Researcher: The binder covers a largely helical surface of the target, where small and hydrophobic side chains lie among charged ones. The target is a carrier domain-containing protein from Bacteroidota, possibly just one domain of it.

Target sequence: MKNQIIEQIRENLLEIIPELEGKIISNDEKLSDIGANSIDRAELIALTLEQLEKEIPRIELAGAQTINELAELIAEK

Starting 92-residue minibinder: SVSEKKIDKLVKYLFEIAKNGKDEKKREEAVKKFQKVLSEISDEKLKDDLSLLMAILVNDKKIFEEGITKESIRKYVIKAIEKAEREKEENQ

The two are predicted to dock like this:
């Protein structure tokens, strides 16, 4: 389940920030270091929750700074 | 570190954003006030995390009807501050 969530987050990052196409992105890299600003991060959360059909309040995911952290929070809830 | 007065302002303006999710003019006024308080914070990573809280509240038009409170917003703000302080300790 966490691996599926990670894959969805990675796909959504490419949708939101097309410039990442072809780049190597670590799951432990900070999203801000990858180039995701606060608007991108908010959009990533919203899109990912919609696609996974999860009813987690978006604000509860605000603490996630990496792909792994975001996937862990979604999986725990 | 962030003073209690600054925390109170951050929480107040984030709550105004949530409360006015359907009133674009009032919401934009609250966003501007929030951003002014952010400009007084020097920790850029903390400002980014607080900006994320703002962006989430701007985009979630139903969160006030779903029961968000000033108290819950304060918890998120404090969590962001505590995380920034832990990261500074880890860089020591």
């Amino acid at each position: 389940m966490k691996n599926q969530i990670i894959e969805q987050i990675r796909e959504n990052l490419l949708e939101i920030i097309p410039e990442l196409e072809g780049k190597i992105i670590s799951n432990d890299e900070k999203l801000s270091d990858i180039g995701a600003n606060s608007i991108d991060r908010a959009e990533l959360i919203a899109l990912t929750l919609e696609q996974l059909e999860k009813e987690i309040p978006r604000i509860e995911l605000a603490g996630a700074q990496t792909i792994n952290e975001l996937a862990e929070l979604i999986a725990e809830k | 570190s962030v003073s209690e007065k600054k925390i109170d302002k951050l929480v107040k303006y984030l709550f105004e954003i949530a409360k006015n999710g359907k009133d674009e003019k009032k919401r934009e006024e609250a966003v501007k006030k929030f951003q002014k308080v952010l400009s007084e914070i020097s920790d850029e990573k903390l400002k980014d995390d607080l900006s994320l809280l703002m962006a989430i509240l701007v985009n979630d038009k139903k969160i006030f009807e779903e029961g968000i409170t000033k108290e819950s917003i304060r918890k998120y703000v404090i969590k962001a501050i505590e995380k920034a302080e832990r990261e500074k300790e880890e860089n020591q």

Modeller: All structures and effects here are computed, not measured. Each mutant is built on the reference, the best design so far, and compared with it.

Researcher: What does Tyr76Asn do? This tyrosine, in binder helix 5, lies against target Ile59 and Glu60.

Modeller: It is predicted to bind much worse, and no reliable placement emerges. Asparagine is probably too short and polar to cover Ile59 as the ring does.

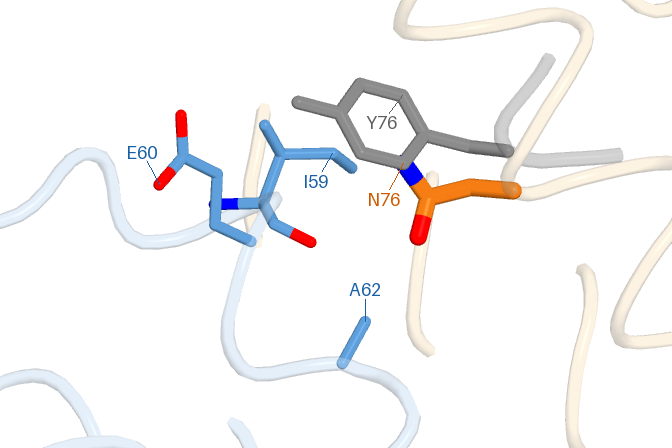
Tyr76Asn beside target Ile59, Glu60 and Ala62, with the old side chain gray, the new one orange and target residues blue. Here and below, any dashes link polar atoms that lie close in one sampled model; some don't hold up in repeat predictions, and the text doesn't count them.

Researcher: And Leu53Arg/Ile56Lys, in helix 3? Both original residues touch target Ile59, and Ile56 also meets Arg58 and Ala62.

Modeller: The pair is expected to hurt badly, leaving the binding arrangement uncertain. Positive charges plausibly suit neither a hydrophobic patch nor the neighbourhood of target Arg58.

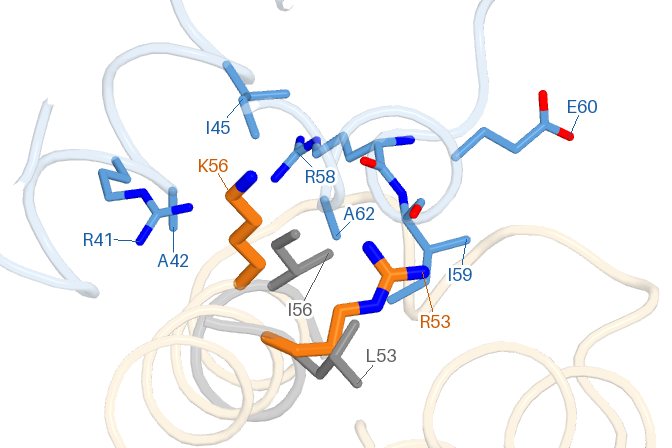
Leu53Arg/Ile56Lys laid onto the earlier design's pose, near target Arg58, Ile59 and Ala62.

Researcher: What about Asn59Gly? The binder's Asn59, in helix 3, only grazes target Ala42 and Arg58.

Modeller: This is predicted to boost binding greatly, and it becomes the reference. The glycine backbone hydrogen-bonds to target Arg58. Removing the side chain may let the two come closer.

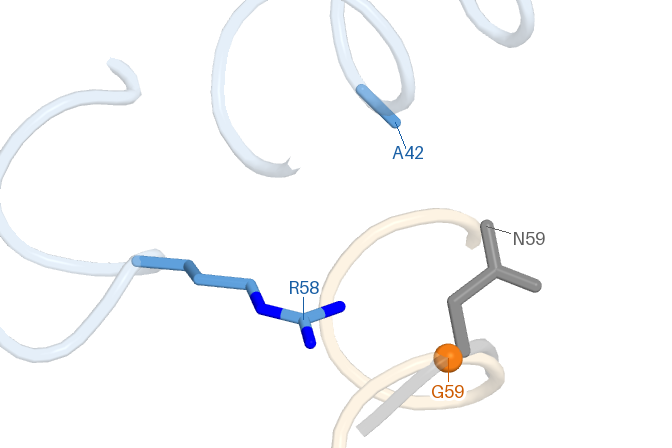
Asn59Gly with target Ala42 and Arg58.

Researcher: How does Ala55Phe/Glu66Gln fare? Ala55, in helix 3, brushes target Ser38 and Ala42, while Glu66, in helix 4, has no lasting contact.

Modeller: The modelled interaction gets stronger, so both mutations carry forward. Phe55 rests on target Ser38 and Ile39, and Gln66 skims Pro57. Binder Leu57 gains target Ile59 as binder Ile63 loses it, and binder Asp60 settles against target Arg58. The ring probably covers surface that alanine cannot reach, though neither mutation is isolated.

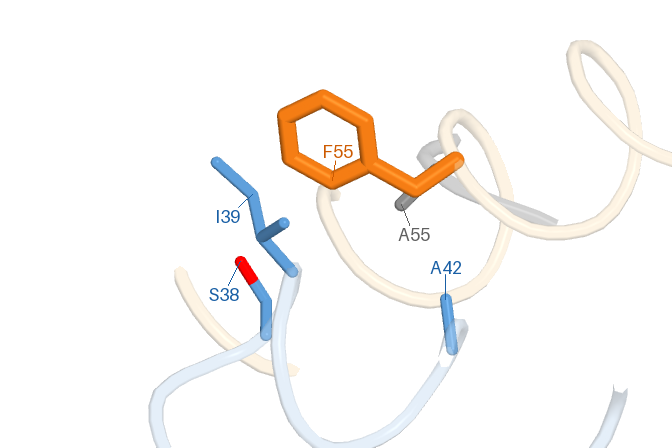
Ala55Phe with target Ser38, Ile39 and Ala42.

Researcher: Take Phe55Ile/Tyr76Phe. Phe55 covers target Ser38 and Ile39, and Tyr76 covers Ile59 and Glu60.

Modeller: That mutant is expected to be a weaker binder. Both positions keep their partners and Ile55 adds target Ala42, but binder Ile56 loses Ala42 and binder Asp60 no longer leans on target Arg58. The branched isoleucine or the missing hydroxyl might disturb the fit.

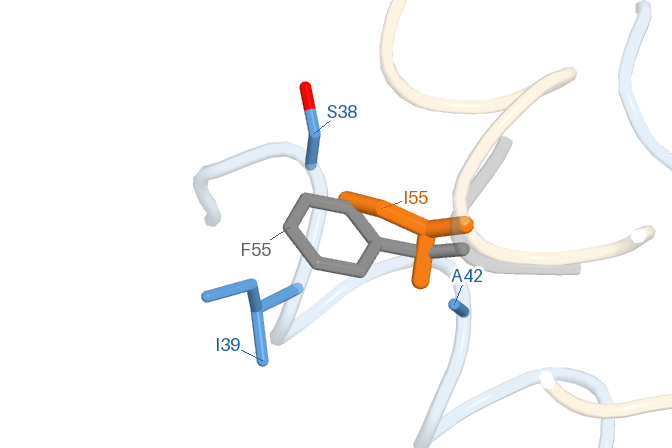
Phe55Ile with target Ser38, Ile39 and Ala42.

Researcher: What happens with Leu52Lys/Leu53Ile? In helix 3, Leu52 sits against target Arg41, Ala42 and Ala62, and Leu53 against Ile59.

Modeller: Predicted binding diminishes sharply, with no dependable model of the complex. Lysine would bring a positive charge beside target Arg41, and isoleucine's branching near the backbone may suit the helix less well.

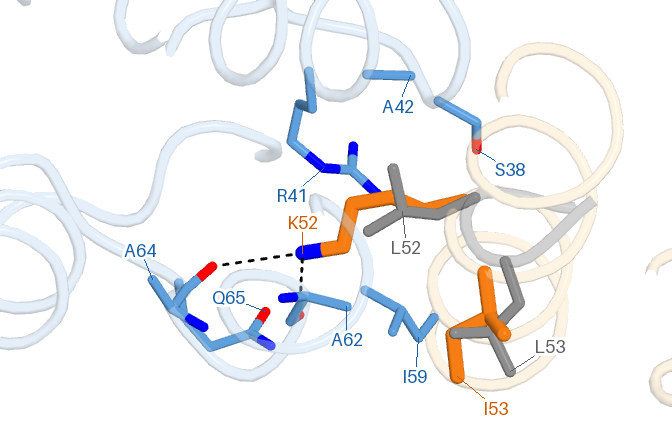
Leu52Lys/Leu53Ile near target Arg41, Ala42, Ile59 and Ala62.

Researcher: And Leu52Arg/Leu53Val, replacing the same leucines on the same target patch?

Modeller: It is predicted to bind far worse, again without a trustworthy placement. Both mutants combine a positive charge with a beta-branched residue, so either feature could be responsible.

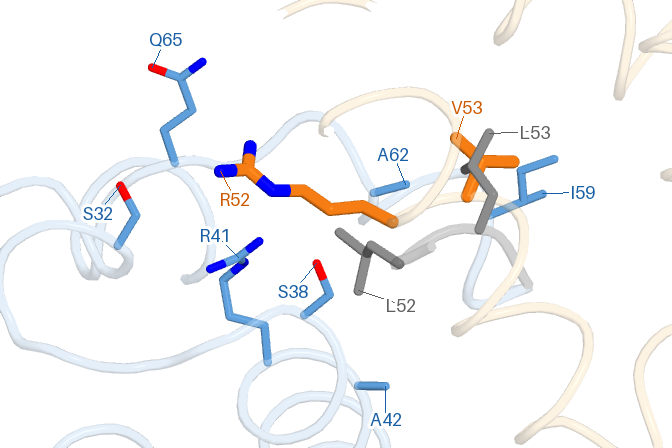
Leu52Arg/Leu53Val near target Arg41, Ala42, Ile59 and Ala62.

Researcher: What of Phe55Glu/Ile63Ala? Phe55 lies over target Ser38 and Ile39, and Ile63, in helix 4, just reaches Pro57.

Modeller: The modelled interaction gets much weaker. The binder sits differently, with Glu55 against target Ile59 and Ala63 faintly touching Ser38. Losing hydrophobic cover on target Ile39 could explain the move, though the shortened residue 63 may contribute.

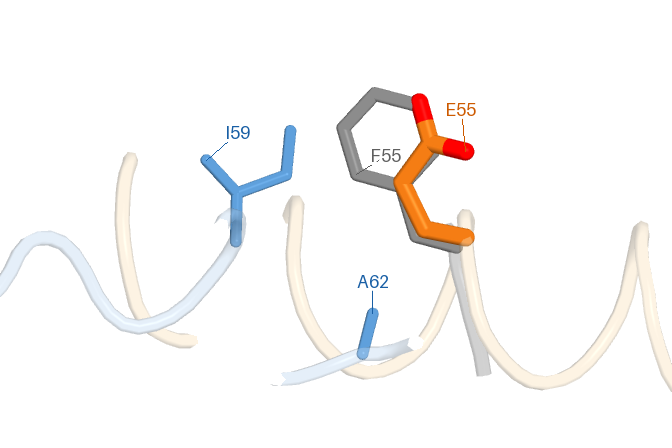
Phe55Glu near target Ile59 and Ala62, with the old binder laid onto the new pose.

Researcher: How about Tyr76Gln alone, replacing the ring over target Ile59 and Glu60?

Modeller: It is expected to hurt. Glutamine keeps Ile59 but loses Glu60, suggesting that the broad ring spans this surface better than a slim amide.

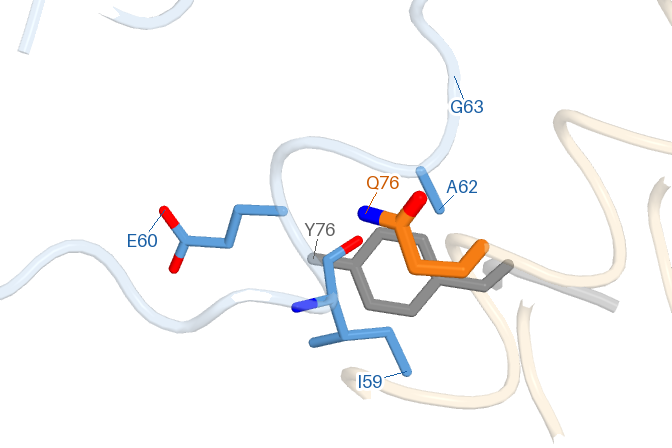
Tyr76Gln with target Ile59, Glu60, Ala62 and Gly63.

Researcher: Consider Ser51Tyr/Phe55Leu. Ser51, in helix 3, grazes target Ser38, and Phe55 meets Ser38 and Ile39.

Modeller: This is predicted to diminish binding. Tyr51 makes no more contact than serine, and Leu55 keeps the same partners. Binder Asp48 gains a backbone hydrogen bond with target Ser38, while binder Ile56 loses target Ala42. Leucine may fill the space less well than phenylalanine, but the tyrosine could also be at fault.

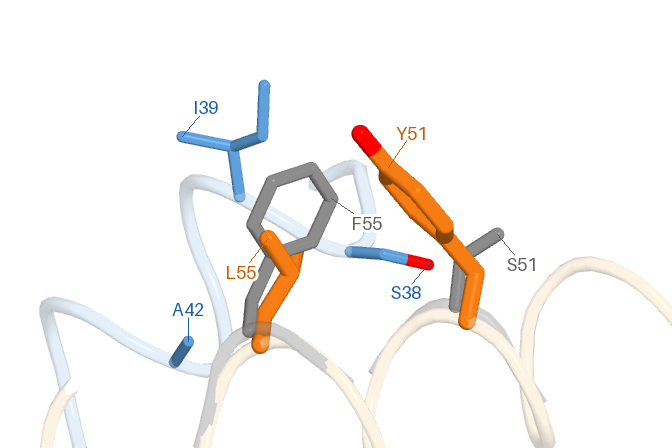
Ser51Tyr/Phe55Leu with target Ser38, Ile39 and Ala42.

Researcher: What does Ile68Trp do? Ile68 sits in a binder loop, touching target Ile59.

Modeller: The result is expected to be a far weaker binder. Tryptophan still touches Ile59, but binder Ile56 comes away from target Ala42. The bulky ring probably crowds the residues gathered around Ile59.

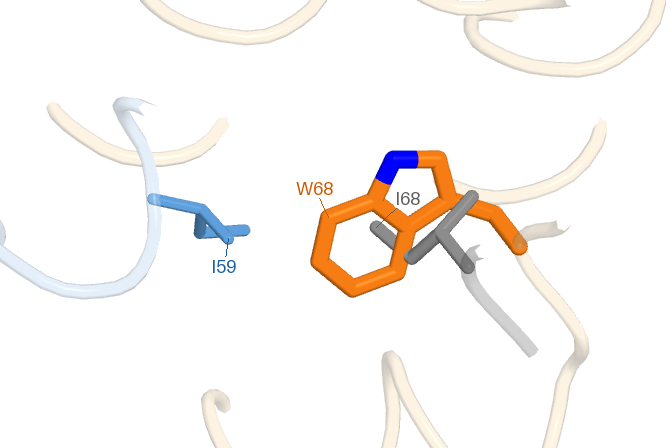
Ile68Trp with target Ile59.

Researcher: And Asp48Asn/Gly59Gln, in helix 3? Asp48 lightly touches target Ser38, and Gly59 has its backbone bond to Arg58.

Modeller: Together they are expected to hurt considerably. Asn48 hydrogen-bonds to target Arg41, but the binder shifts, Gln59 merely brushes Ala42 and Arg58, and the backbone bond goes. Binder Asp60 also stops resting on Arg58. This fits a need for little bulk at binder position 59, although losing the charge at 48 may matter too.

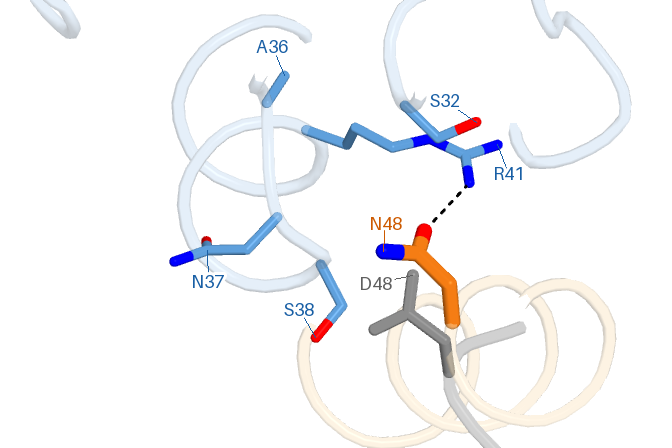
Asp48Asn near target Asn37, Ser38 and Arg41.

Researcher: What about Asp60Glu/Tyr76Trp? The binder's loop residue Asp60 lies against target Arg58 and hydrogen-bonds to its backbone, while Tyr76 meets target Ile59 and Glu60.

Modeller: Binding is predicted to be much worse. The new glutamate keeps the aspartate's contacts, but Trp76 loses target Glu60 and binder Ile56 loses target Ala42. That is despite binder Asp48 gaining a hydrogen bond to target Ser38's backbone and a salt bridge with Arg41. Either enlarged side chain might strain the fit.

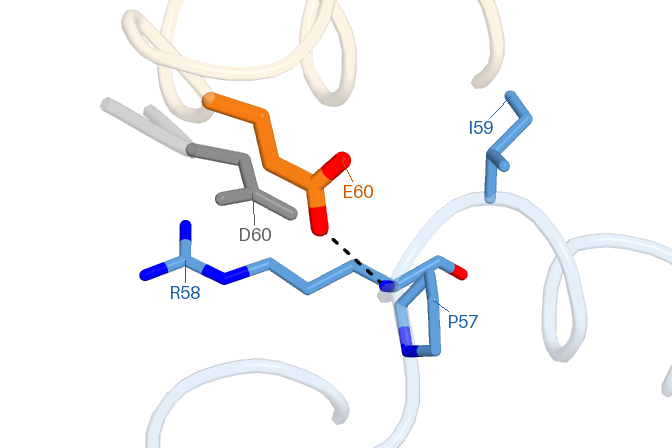
Asp60Glu with target Pro57, Arg58 and Ile59.

Researcher: How does Leu52Tyr/Tyr76Asn do? Leu52 contacts target Arg41, Ala42 and Ala62, and Tyr76 contacts Ile59 and Glu60.

Modeller: The modelled interaction gets weaker. Tyr52 adds target Ser38 and Ile45 and hydrogen-bonds to Ala62's backbone, and binder Asp48 engages target Ser38 and Arg41. However, Asn76 keeps only Ile59, binder Leu53 loses Ile59, and binder Ile56 loses Ala62. Since Tyr76Asn alone is unfavourable in the starting design, Tyr52 itself may not be the problem.

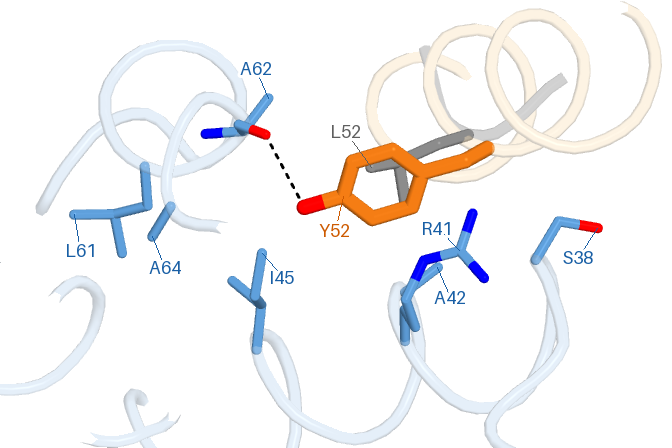
Leu52Tyr near target Ser38, Arg41, Ala42, Ile45 and Ala62.

Researcher: What happens with Ile56Leu/Lys83Arg? Ile56 touches target Ala42, Arg58, Ile59 and Ala62, and Lys83, in helix 5, lies along Gln65.

Modeller: This is expected to help, and it becomes the reference. Leu56 keeps those partners and reaches target Ile45, while Arg83 stays on Gln65. Binder Asp48 now rests on target Ser38, hydrogen-bonding to its side chain and backbone. Leucine's shape may fit the hydrophobic patch better, but the arginine could share the credit.

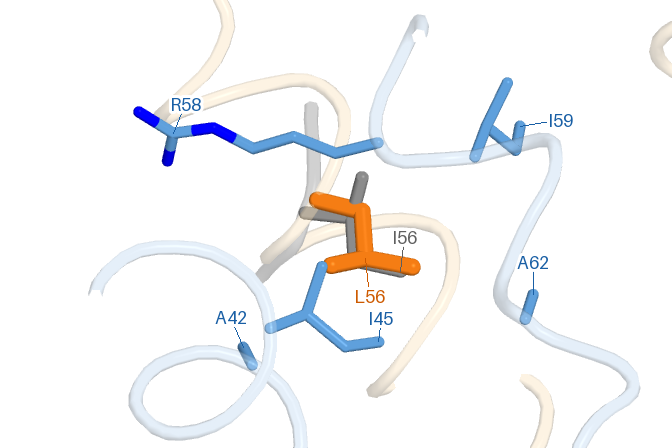
Ile56Leu with target Ala42, Ile45, Arg58, Ile59 and Ala62.

Researcher: And Glu28Asn? Glu28, in binder helix 2, has no persistent target contact.

Modeller: Predicted binding is essentially unchanged, so the reference stays. Asparagine makes no steady contact either, as fits a position away from the interface.

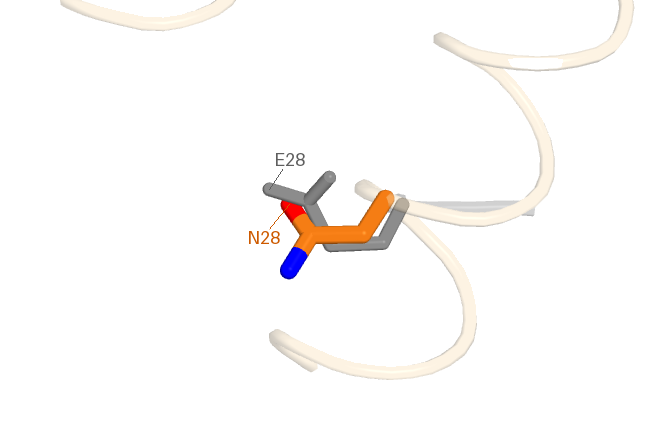
Glu28Asn, with no target residue close enough to draw.

Researcher: What of Ser51Leu/Ile68Val? Ser51 skims target Ser38, and Ile68 touches Ile59.

Modeller: It is predicted to bind worse. Val68 falls away from the target, and Leu51 still only skims Ser38. Binder Gln66 gains contact with target Pro57, but binder Asp48 loses its hold on Ser38. Valine is probably too short, and leucine may obstruct Asp48.

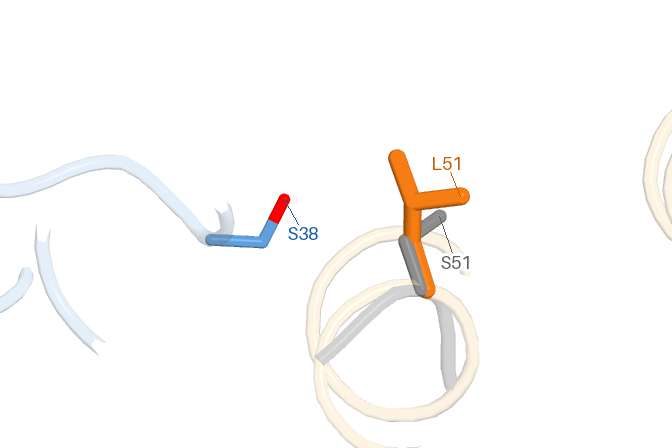
Ser51Leu with target Ser38.

Researcher: How about Gly59Phe/Tyr76Arg? Gly59 bonds through its backbone to target Arg58, and Tyr76 covers target Ile59 and Glu60.

Modeller: Expect a much weaker binder. Phe59 keeps the backbone bond and adds target Ala42, while Arg76 keeps tyrosine's partners and hydrogen-bonds to the backbone of target Ile59. Binder Asp48 loses its bond to the Ser38 side chain, but the contacts do not really explain so large a drop.

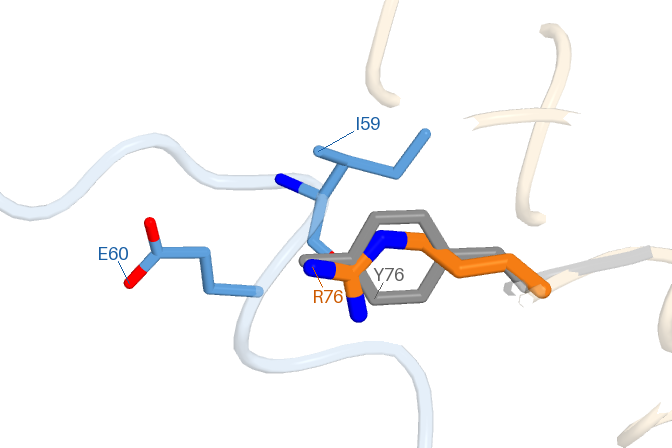
Tyr76Arg with target Ile59 and Glu60.

Researcher: Where does that leave the design?

Modeller: The best overall carries Ala55Phe/Ile56Leu/Asn59Gly/Glu66Gln/Lys83Arg. It is predicted to bind far better than the start, and its interface is modelled with confidence.

Its sequence is: SVSEKKIDKLVKYLFEIAKNGKDEKKREEAVKKFQKVLSEISDEKLKDDLSLLMFLLVGDKKIFEQGITKESIRKYVIKAIERAEREKEENQ

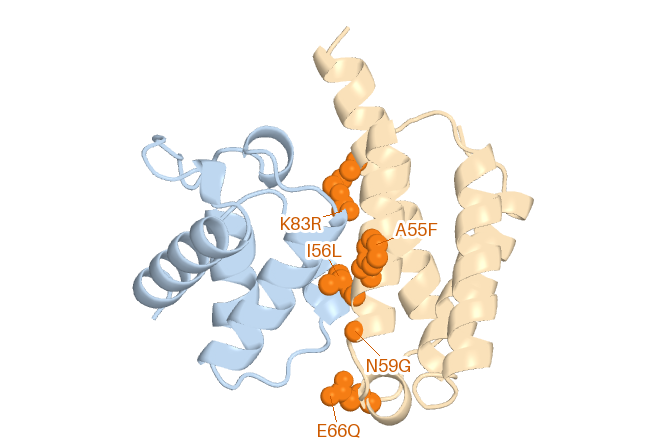
The final complex, with the target pale blue, the binder pale orange and side chains that differ from the start as orange spheres.

Researcher: What does this target want from a binder?

Modeller: The predictions favor closely fitting hydrophobic side chains around target Ile59, supplied by binder Leu53, Leu56, Leu57, Ile68 and Tyr76. Binder Leu52 and Leu56 cover target Ala42 and Ala62, and Phe55 covers target Ser38 and Ile39. Glycine is favored at binder position 59, where the backbone meets target Arg58 alongside binder Asp60. Around the edge, binder Asp48 hydrogen-bonds to target Ser38, binder Asp49 and Glu87 form salt bridges with target Arg41 and Lys30 respectively, and binder Arg83 lies on target Gln65.

The predictions argue against charges at binder positions 52, 53, 55 and 56, bulk at 59, and replacing Phe55 or Tyr76, although much of that evidence comes from paired mutations. At binder position 68, they disfavor tryptophan and possibly the shorter valine. Extra polar contacts at the edge are not predicted to make up for a poorer fit in the hydrophobic centre.